# Reshaping a minibinder for phosphohistidine phosphatase SixA

The target was the phosphohistidine phosphatase SixA.

Target sequence: MRLYLMQHGKAKPKEVDPERNLSEEGVKEVERVAAFLEKAGIRVERIYHSGKRRAEQTAEIVAKHLGVEAKMAEGLDPLADIGIWAERLEKLDEDVMLVGHLPHLSRLANYLLSGNPDLDAVAFTFGGVVCLEREERKWRLLWAVRPEIVV

Starting binder sequence: SKYKKMVYKMVAYLMKLGGIKSEEIFQKYKDKMEAAVLNGDKKAKKEVVAFMKKLFAKANPQAKHQIDSVYETFEETIRDAKEDRKTGKSN

Predicted complex (target, then binder):
């Protein structure tokens, strides 16, 4: 199975927008990445997000491009326990996308890859996507994309 | 408790975002944040918020968003801990 870990797009600072909606730049970058994923033929069964406005908006943009539903799920907040999704993913055989936050996404990715959530080997950025694959109970990094390298 | 774990995570991440490796500073703000969360200590809360504001002022644009996320989590954790004390739920 393939797991797509996406950090939400650039959001407005809290002092400018208390809900921290995506900035104009954030929307444009997420749209570019979503269009790239669509053109590349990326398919997922579902997209999950934290429920934070910035993550929800990001997930909705990608969902529209990929023709799937985005849903709120527990365990995707910035400082959520990584065990929640690590356990769920062990039981999933479907390709899914998680739209979330740092440090949670980084800690989850490093844990799946190495057993050490604090390894700090996988760099995320706003609107970036990291693709992991589980094969025979082993996780591998397949690729990572960032808005700056997709056109 | 789940609140002490969350406090540890918040302080550890703030230290990382600020590039601060001092054990003394870590313990100081862990204690203050625990007091704010577990005991509703408003003076300790103000000191933690002041620390976050100092980090925010010096942070690059990406780190500013993450400090905002920690502040958000801090407010939520205080609220949740207060509600648990009111309803008798122990953590």
């Amino acid at each position: 199975m393939r797991l797509y870990l996406m950090q939400h797009g650039k959001a407005k600072p809290k002092e400018v927008d208390p809900e921290r909606n995506l900035s104009e730049e954030g929307v444009k970058e997420v749209e570019r990445v979503a269009a790239f994923l669509e053109k590349a033929g990326i398919r997922v069964e579902r997209i999950y997000h934290s429920g934070k406005r910035r993550a929800e908006q990001t997930a909705e943009i990608v969902a529209k491009h990929l023709g799937v539903e985005a849903k709120m799920a527990e365990g995707l907040d910035p400082l959520a326990d990584i065990g929640i999704w690590a356990e769920r993913l062990e039981k999933l055989d479907e390709d899914v996308m998680l739209v979330g936050h740092l440090p949670h996404l980084s800690r989850l990715a490093n844990y799946l890859l190495s057993g050490n959530p604090d390894l700090d080997a996988v760099a995320f950025t706003f609107g970036g996507v990291v693709c992991l694959e589980r094969e025979e109970r082993k996780w591998r990094l397949l690729w990572a994309v960032r808005p700056e390298i997709v056109v | 408790s789940k609140y002490k774990k969350m406090v540890y995570k918040m302080v550890a991440y703030l230290m990382k975002l600020g590039g601060i490796k001092s054990e003394e500073i870590f313990q100081k703000y862990k204690d203050k944040m625990e007091a704010a969360v577990l005991n509703g200590d408003k003076k300790a809360k103000k000191e933690v918020v002041a620390f976050m504001k100092k980090l925010f002022a010096k942070a690059n644009p990406q780190a500013k968003h993450q400090i905002d996320s920690v502040y958000e989590t801090f407010e939520e954790t205080i609220r949740d801990a207060k509600e648990d004390r009111k309803t008798g739920k122990s953590n």

All structures and binding outcomes described here were predicted by computation rather than measured.

## 1. F56L

Relative to the starting sequence, F56L in the binder's third helix weakened the predicted association with the target. Phe56 had only grazed the target's Glu15, and leucine made no lasting contact. So small a change at the interface did not explain the result, although the aromatic ring may have supported the binder's own fold.

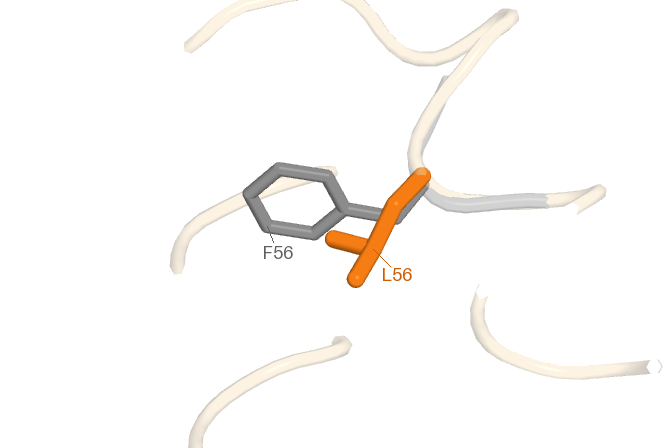
F56L is shown with the old binder laid onto the new pose, the old side chain gray and the new one orange; target residues, blue in close-ups, are too distant to appear here. The close-ups each come from a single predicted structure, whose polar contacts are dashed; a bond that most other predictions lack is treated as absent in the text.

## 2. Y13N/F56A/H65Q/E76Y

Predicted binding under Y13N/F56A/H65Q/E76Y was severely impaired. Tyr13 in the binder's first helix had rested against the target's Pro103. In the fourth helix, His65 had hydrogen-bonded to the target's Ala11 backbone, and Glu76 had formed a salt bridge with its Lys52. The candidate could not be placed reliably on SixA, and no single replacement could be blamed.

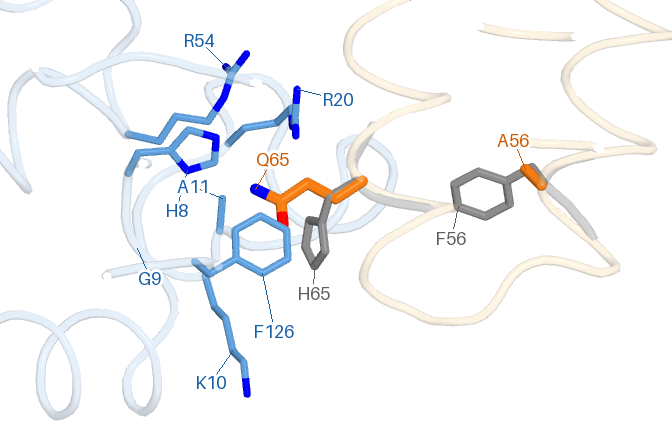
H65Q and F56A are laid onto the earlier pose, with target residues including Ala11, Arg20 and Phe126.

## 3. M6F/Q66L/S69Q/E76W

In the M6F/Q66L/S69Q/E76W candidate, the modelled bond with the target was far weaker than in the parent sequence, the best design so far. Met6 had touched the target's Leu79, while the small Ser69 had hydrogen-bonded to its Arg20 and Arg54. No convincing arrangement emerged. Crowding at position 69 and the loss of Glu76's charge were both plausible causes.

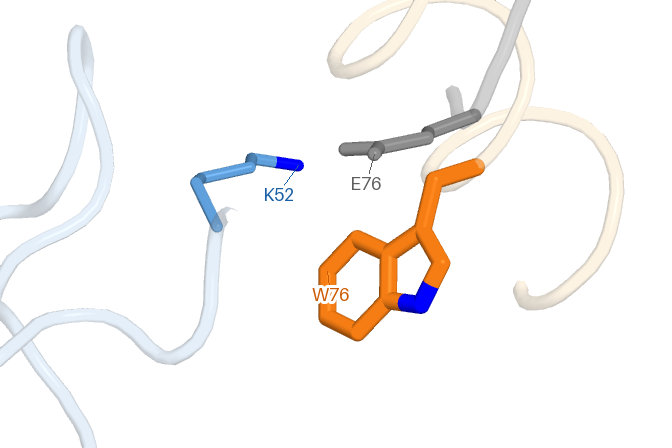
E76W is overlaid on the earlier pose beside the target's Lys52.

## 4. M6Y/K9W/Y13L/H65L

Following M6Y/K9W/Y13L/H65L, the complex was predicted to be much less stable. The binder's Lys9 and His65 had hydrogen-bonded to the target backbone at Leu79 and Ala11, respectively. A leucine side chain cannot form such a bond, and the new aromatic rings may have crowded the target's Leu79. The binder's placement was too uncertain to check either idea.

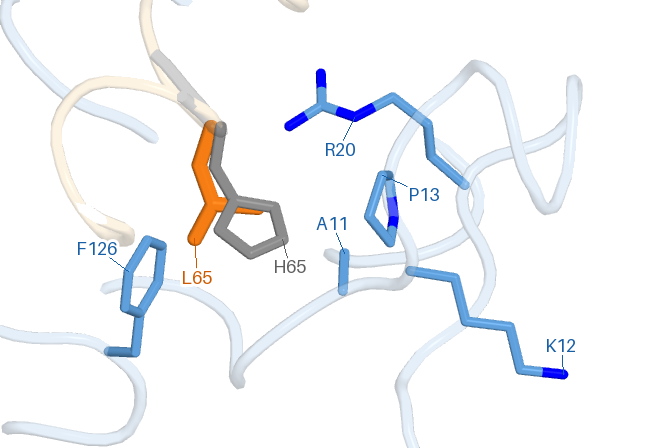
H65L is laid onto the earlier pose near the target's Ala11, Lys12, Arg20 and Phe126.

## 5. M10R/K16I/Q66K/E76D

The effect of M10R/K16I/Q66K/E76D on computed binding was a large reduction. Met10 had packed against the target's Leu79, whereas the binder's Lys16 and Gln66 had hardly reached SixA. Putting a charged arginine beside a hydrophobic leucine may have been costly, but the replacements came together and yielded no dependable bound structure.

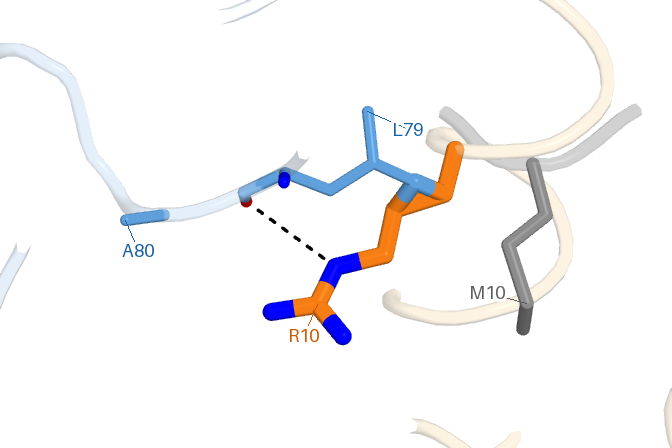
M10R is shown with the target's Leu79 and Ala80.

## 6. Y71G

Compared with the parent sequence, Y71G greatly weakened the predicted association. Tyr71, in the binder's fourth helix, had lain against the target's Lys14, and without it the binder found no well-defined position. Glycine offers no side chain for packing and tends to destabilize helices, so either effect could have contributed. The starting design remained the parent sequence.

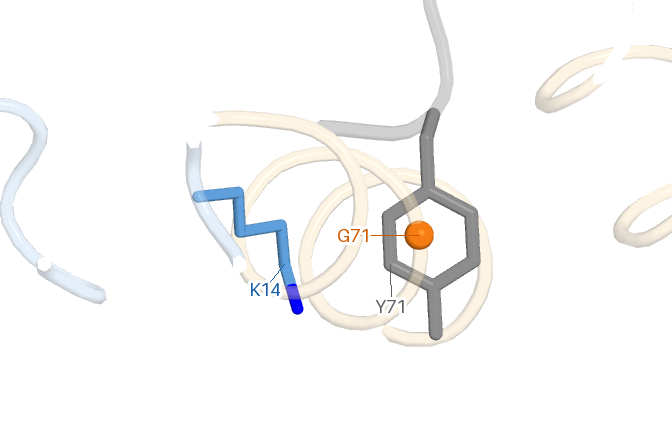
Y71G is overlaid on the earlier pose next to the target's Lys14.

## 7. Y71E

Predicted binding under Y71E was improved. Where tyrosine had packed against the target's Lys14, glutamate formed a salt bridge with it. That attraction apparently outweighed a new close approach between like charges, the binder's Asp68 and the target's Glu15. Together with the glycine result, this suggested that position 71 benefited from engaging the lysine, whether by packing or by charge. Y71E was carried forward.

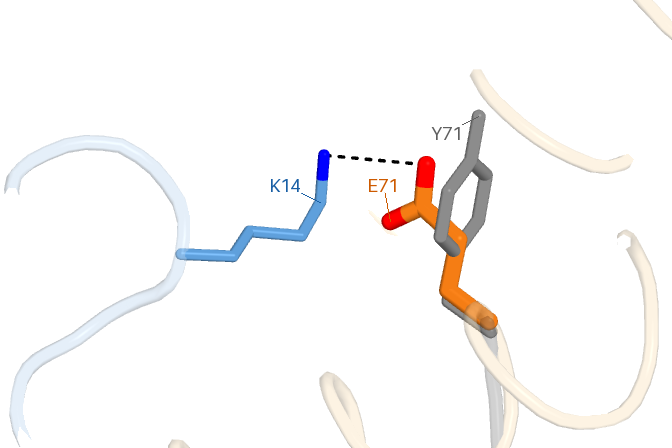
Y71E is shown beside the target's Lys14.

## 8. H65N

In the H65N candidate, the modelled bond with the target was stronger than in the parent sequence. Asparagine gave up histidine's contacts with the target's Ala11 but still packed against its Phe126. It also kept the backbone hydrogen bond to the target's Arg20 and added a side-chain bond to that residue.

The compact amide may have suited the arginine better, since its oxygen readily accepts hydrogen bonds. The gain came even though the binder's Lys9 lost its bond to the target's Leu79, and Glu72 its salt bridge to the target's Arg20. H65N joined Y71E in the parent sequence.

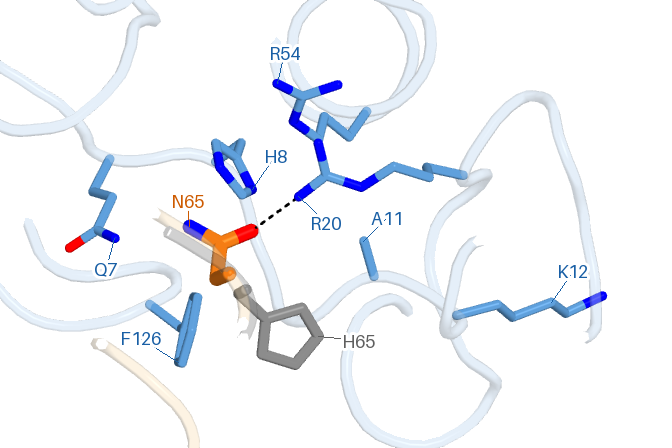
H65N is shown among target residues including Ala11, Arg20 and Phe126.

## 9. K53F

After K53F, the predicted complex was less stable. Neither lysine nor phenylalanine at this third-helix position made steady contact with SixA, and the binder's Lys9 actually regained its bond to the target's Leu79 backbone. The contacts therefore left the decline unexplained, and the replacement was dropped.

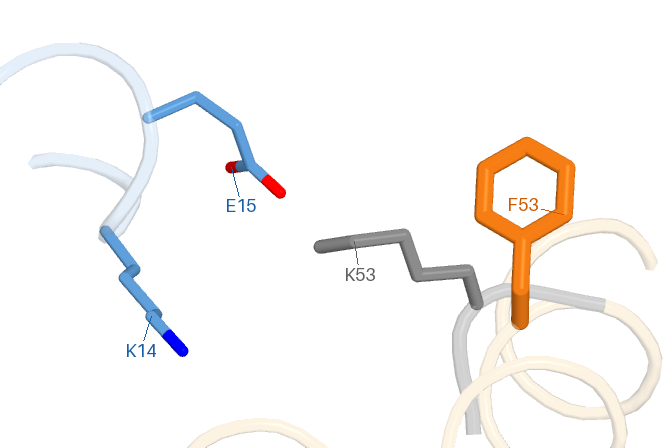
K53F is shown with the target's Lys14 and Glu15.

## 10. Y13L/Q62F/S69I/E71W

Judged against the parent sequence, Y13L/Q62F/S69I/E71W brought a steep reduction in predicted binding. The binder's Gln62 and Ser69 had hydrogen-bonded to the target's Gln7 and Arg54, respectively, and Glu71 had paired with its Lys14. Hydrophobic side chains could not reproduce those polar interactions, which may be why no credible complex emerged. The parent sequence stayed unchanged.

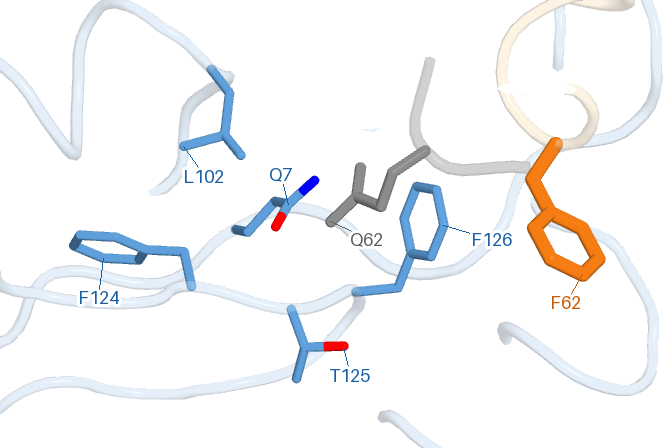
Q62F is laid onto the earlier pose near the target's Gln7, Leu102 and Phe126.

## 11. Y13L/P61D/S69D/E71Y

Relative to the parent sequence, Y13L/P61D/S69D/E71Y strengthened the predicted association. Ser69 had hydrogen-bonded to the target's Arg54, whereas Asp69 formed salt bridges with both Arg20 and Arg54 and stayed packed against the target's Pro78. Leu13 preserved the contact with the target's Pro103, and Asp61, like proline before it, only brushed its Phe126.

Tyr71 returned to packing against the target's Lys14, whose backbone gained a hydrogen bond with the binder's Asp68. At the target's Leu79, the binder's Lys9 gained contact while Thr73 lost it. A short acid between two arginines offered an appealing explanation for the gain, but S69D was never tested alone. All four replacements were carried forward.

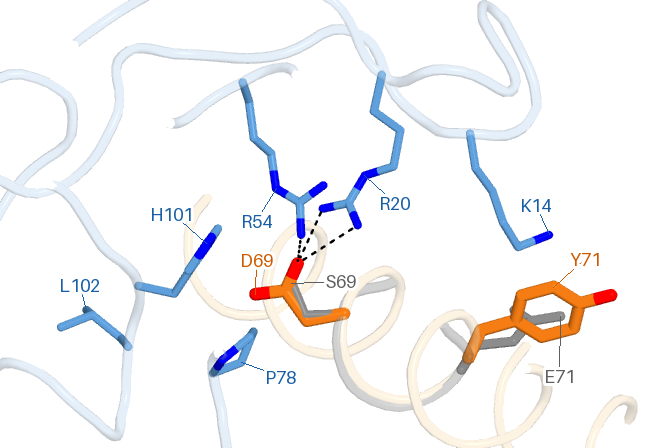
S69D and E71Y are shown with target residues including Lys14, Arg20, Arg54 and Pro78.

## 12. E72D

Predicted binding under E72D was roughly preserved. Glu72 had formed salt bridges with the target's Arg20, Lys52 and Arg54. The shorter aspartate kept Arg20 and exchanged the others for the target's Lys14, which also paired with the binder's Glu75. The new pairings seemed to compensate for those lost, but with no clear gain, the parent sequence kept Glu72.

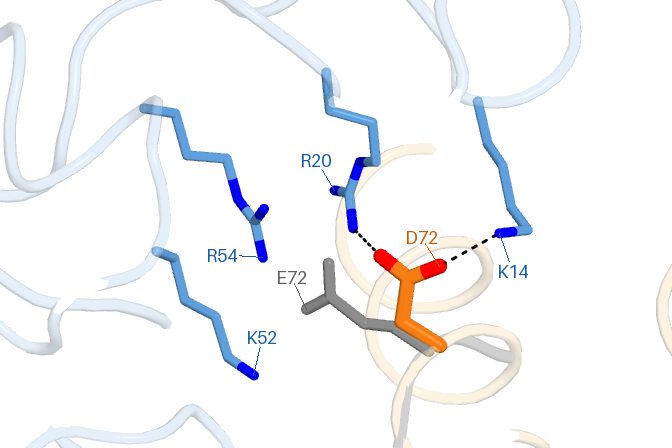
E72D is shown with the target's Lys14, Arg20, Lys52 and Arg54.

## 13. K9R/Q62M/Q66I/E72D

In the K9R/Q62M/Q66I/E72D candidate, the computed bond with the target was much weaker than in the parent sequence. Arg9 scarcely reached the target's Leu79, losing lysine's hydrogen bond and packing. Met62 lay against the target's Gln7, Leu102, Thr125 and Phe126 but lacked glutamine's hydrogen bond to Gln7, while Ile66 kept the contact with Leu102.

Asp72 paired only with the target's Lys14, and the binder's Asn65 lost its backbone bond to the target's Arg20. Because E72D alone had been tolerated, the damage probably involved the other replacements or their combination with it. None was retained.

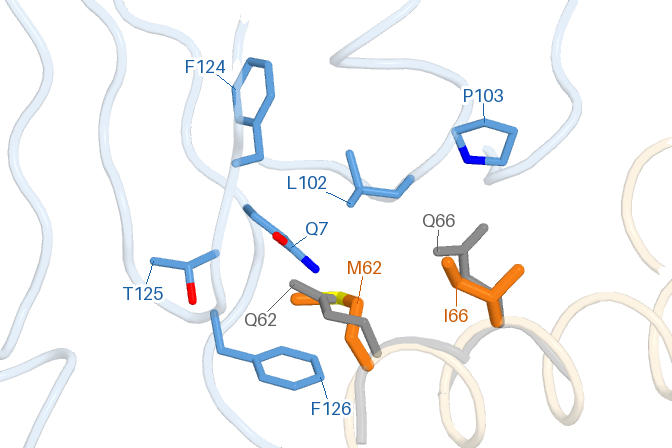
Q62M and Q66I are shown with target residues including Gln7, Leu102, Thr125 and Phe126.

## 14. D69E

Following D69E, the complex was predicted to be far less stable. Glutamate kept the salt bridges to the target's Arg20 and Arg54 and even added hydrogen bonds to its His8 and His101. Elsewhere, however, the binder's Lys9 and Met10 stopped packing against the target's Leu79, and Asn65 lost its backbone bond to the target's Arg20. The extra methylene group may have shifted the binder, gaining local contacts at the expense of the wider fit. Asp69 stayed.

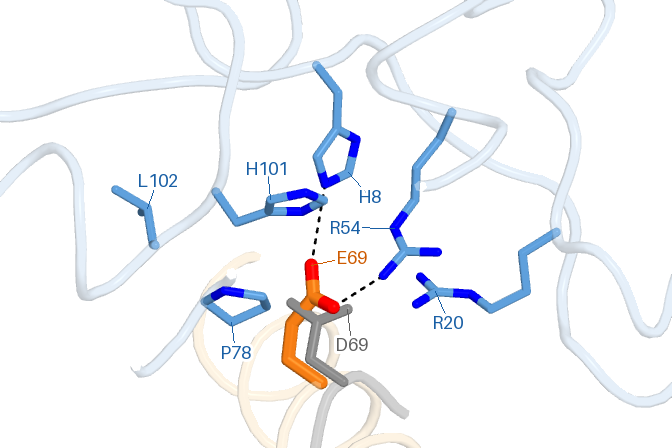
D69E is shown among target residues including His8, Arg20, Arg54 and His101.

## 15. E72H

The effect of E72H on predicted binding was a large reduction. Histidine lost glutamate's salt bridges and only skimmed the target's Lys52. The binder's Lys9 and Met10 again stopped packing against the target's Leu79, and a new salt bridge from Asp68 to the target's Lys14 did not make up the difference. Since aspartate had been tolerated here, negative charge seemed to matter more than exact length. The parent sequence kept Glu72.

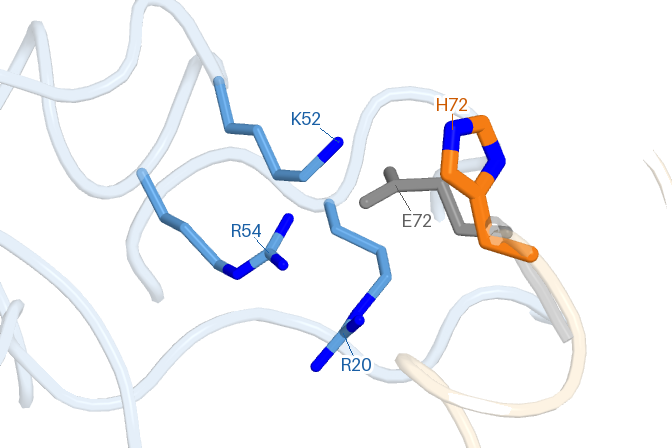
E72H is shown with the target's Arg20, Lys52 and Arg54.

## What SixA wants from a binder

The best design was candidate 11, which differed from the start by Y13L/P61D/H65N/S69D, position 71 having returned to tyrosine. Its predicted binding was far better than the starting design's, and its interface was modelled with confidence.

Final binder sequence: SKYKKMVYKMVALLMKLGGIKSEEIFQKYKDKMEAAVLNGDKKAKKEVVAFMKKLFAKANDQAKNQIDDVYETFEETIRDAKEDRKTGKSN

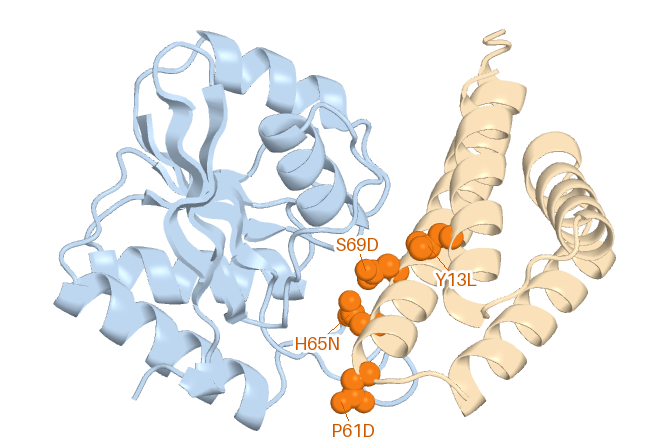
The final complex is shown with the target pale blue, the binder pale orange and the side chains that differ from the start as orange spheres.

The predictions favored an acidic fourth helix facing the target's Arg20, Lys52 and Arg54, with the binder's Asp69, Glu72 and Glu76 supplying the charge. Position 69 strongly preferred aspartate to the longer glutamate, while position 72 accepted either acid as a lone replacement. Asparagine did best at position 65, bonding to the target's Arg20. Position 71 was served by tyrosine or glutamate against the target's Lys14, which the binder's Asp68 also engaged.

The favored design extended this polar center with Gln62 against the target's Gln7 and Phe126, and Gln66 against its Leu102. The first helix added mostly hydrophobic packing, with Met6, Lys9 and Met10 around the target's Leu79 and Leu13 on its Pro103. These binder positions changed only in groups, so their individual preferences remained less certain.

The predictions disfavored glycine at position 71, lengthening the acid at 69, losing the charge at 72, and combinations that traded polar contacts for hydrophobic bulk. Even positions 53 and 56, with little or no target contact, fared better unchanged. Extra contacts at one position were no guarantee of better predicted binding when the rest of the interface loosened.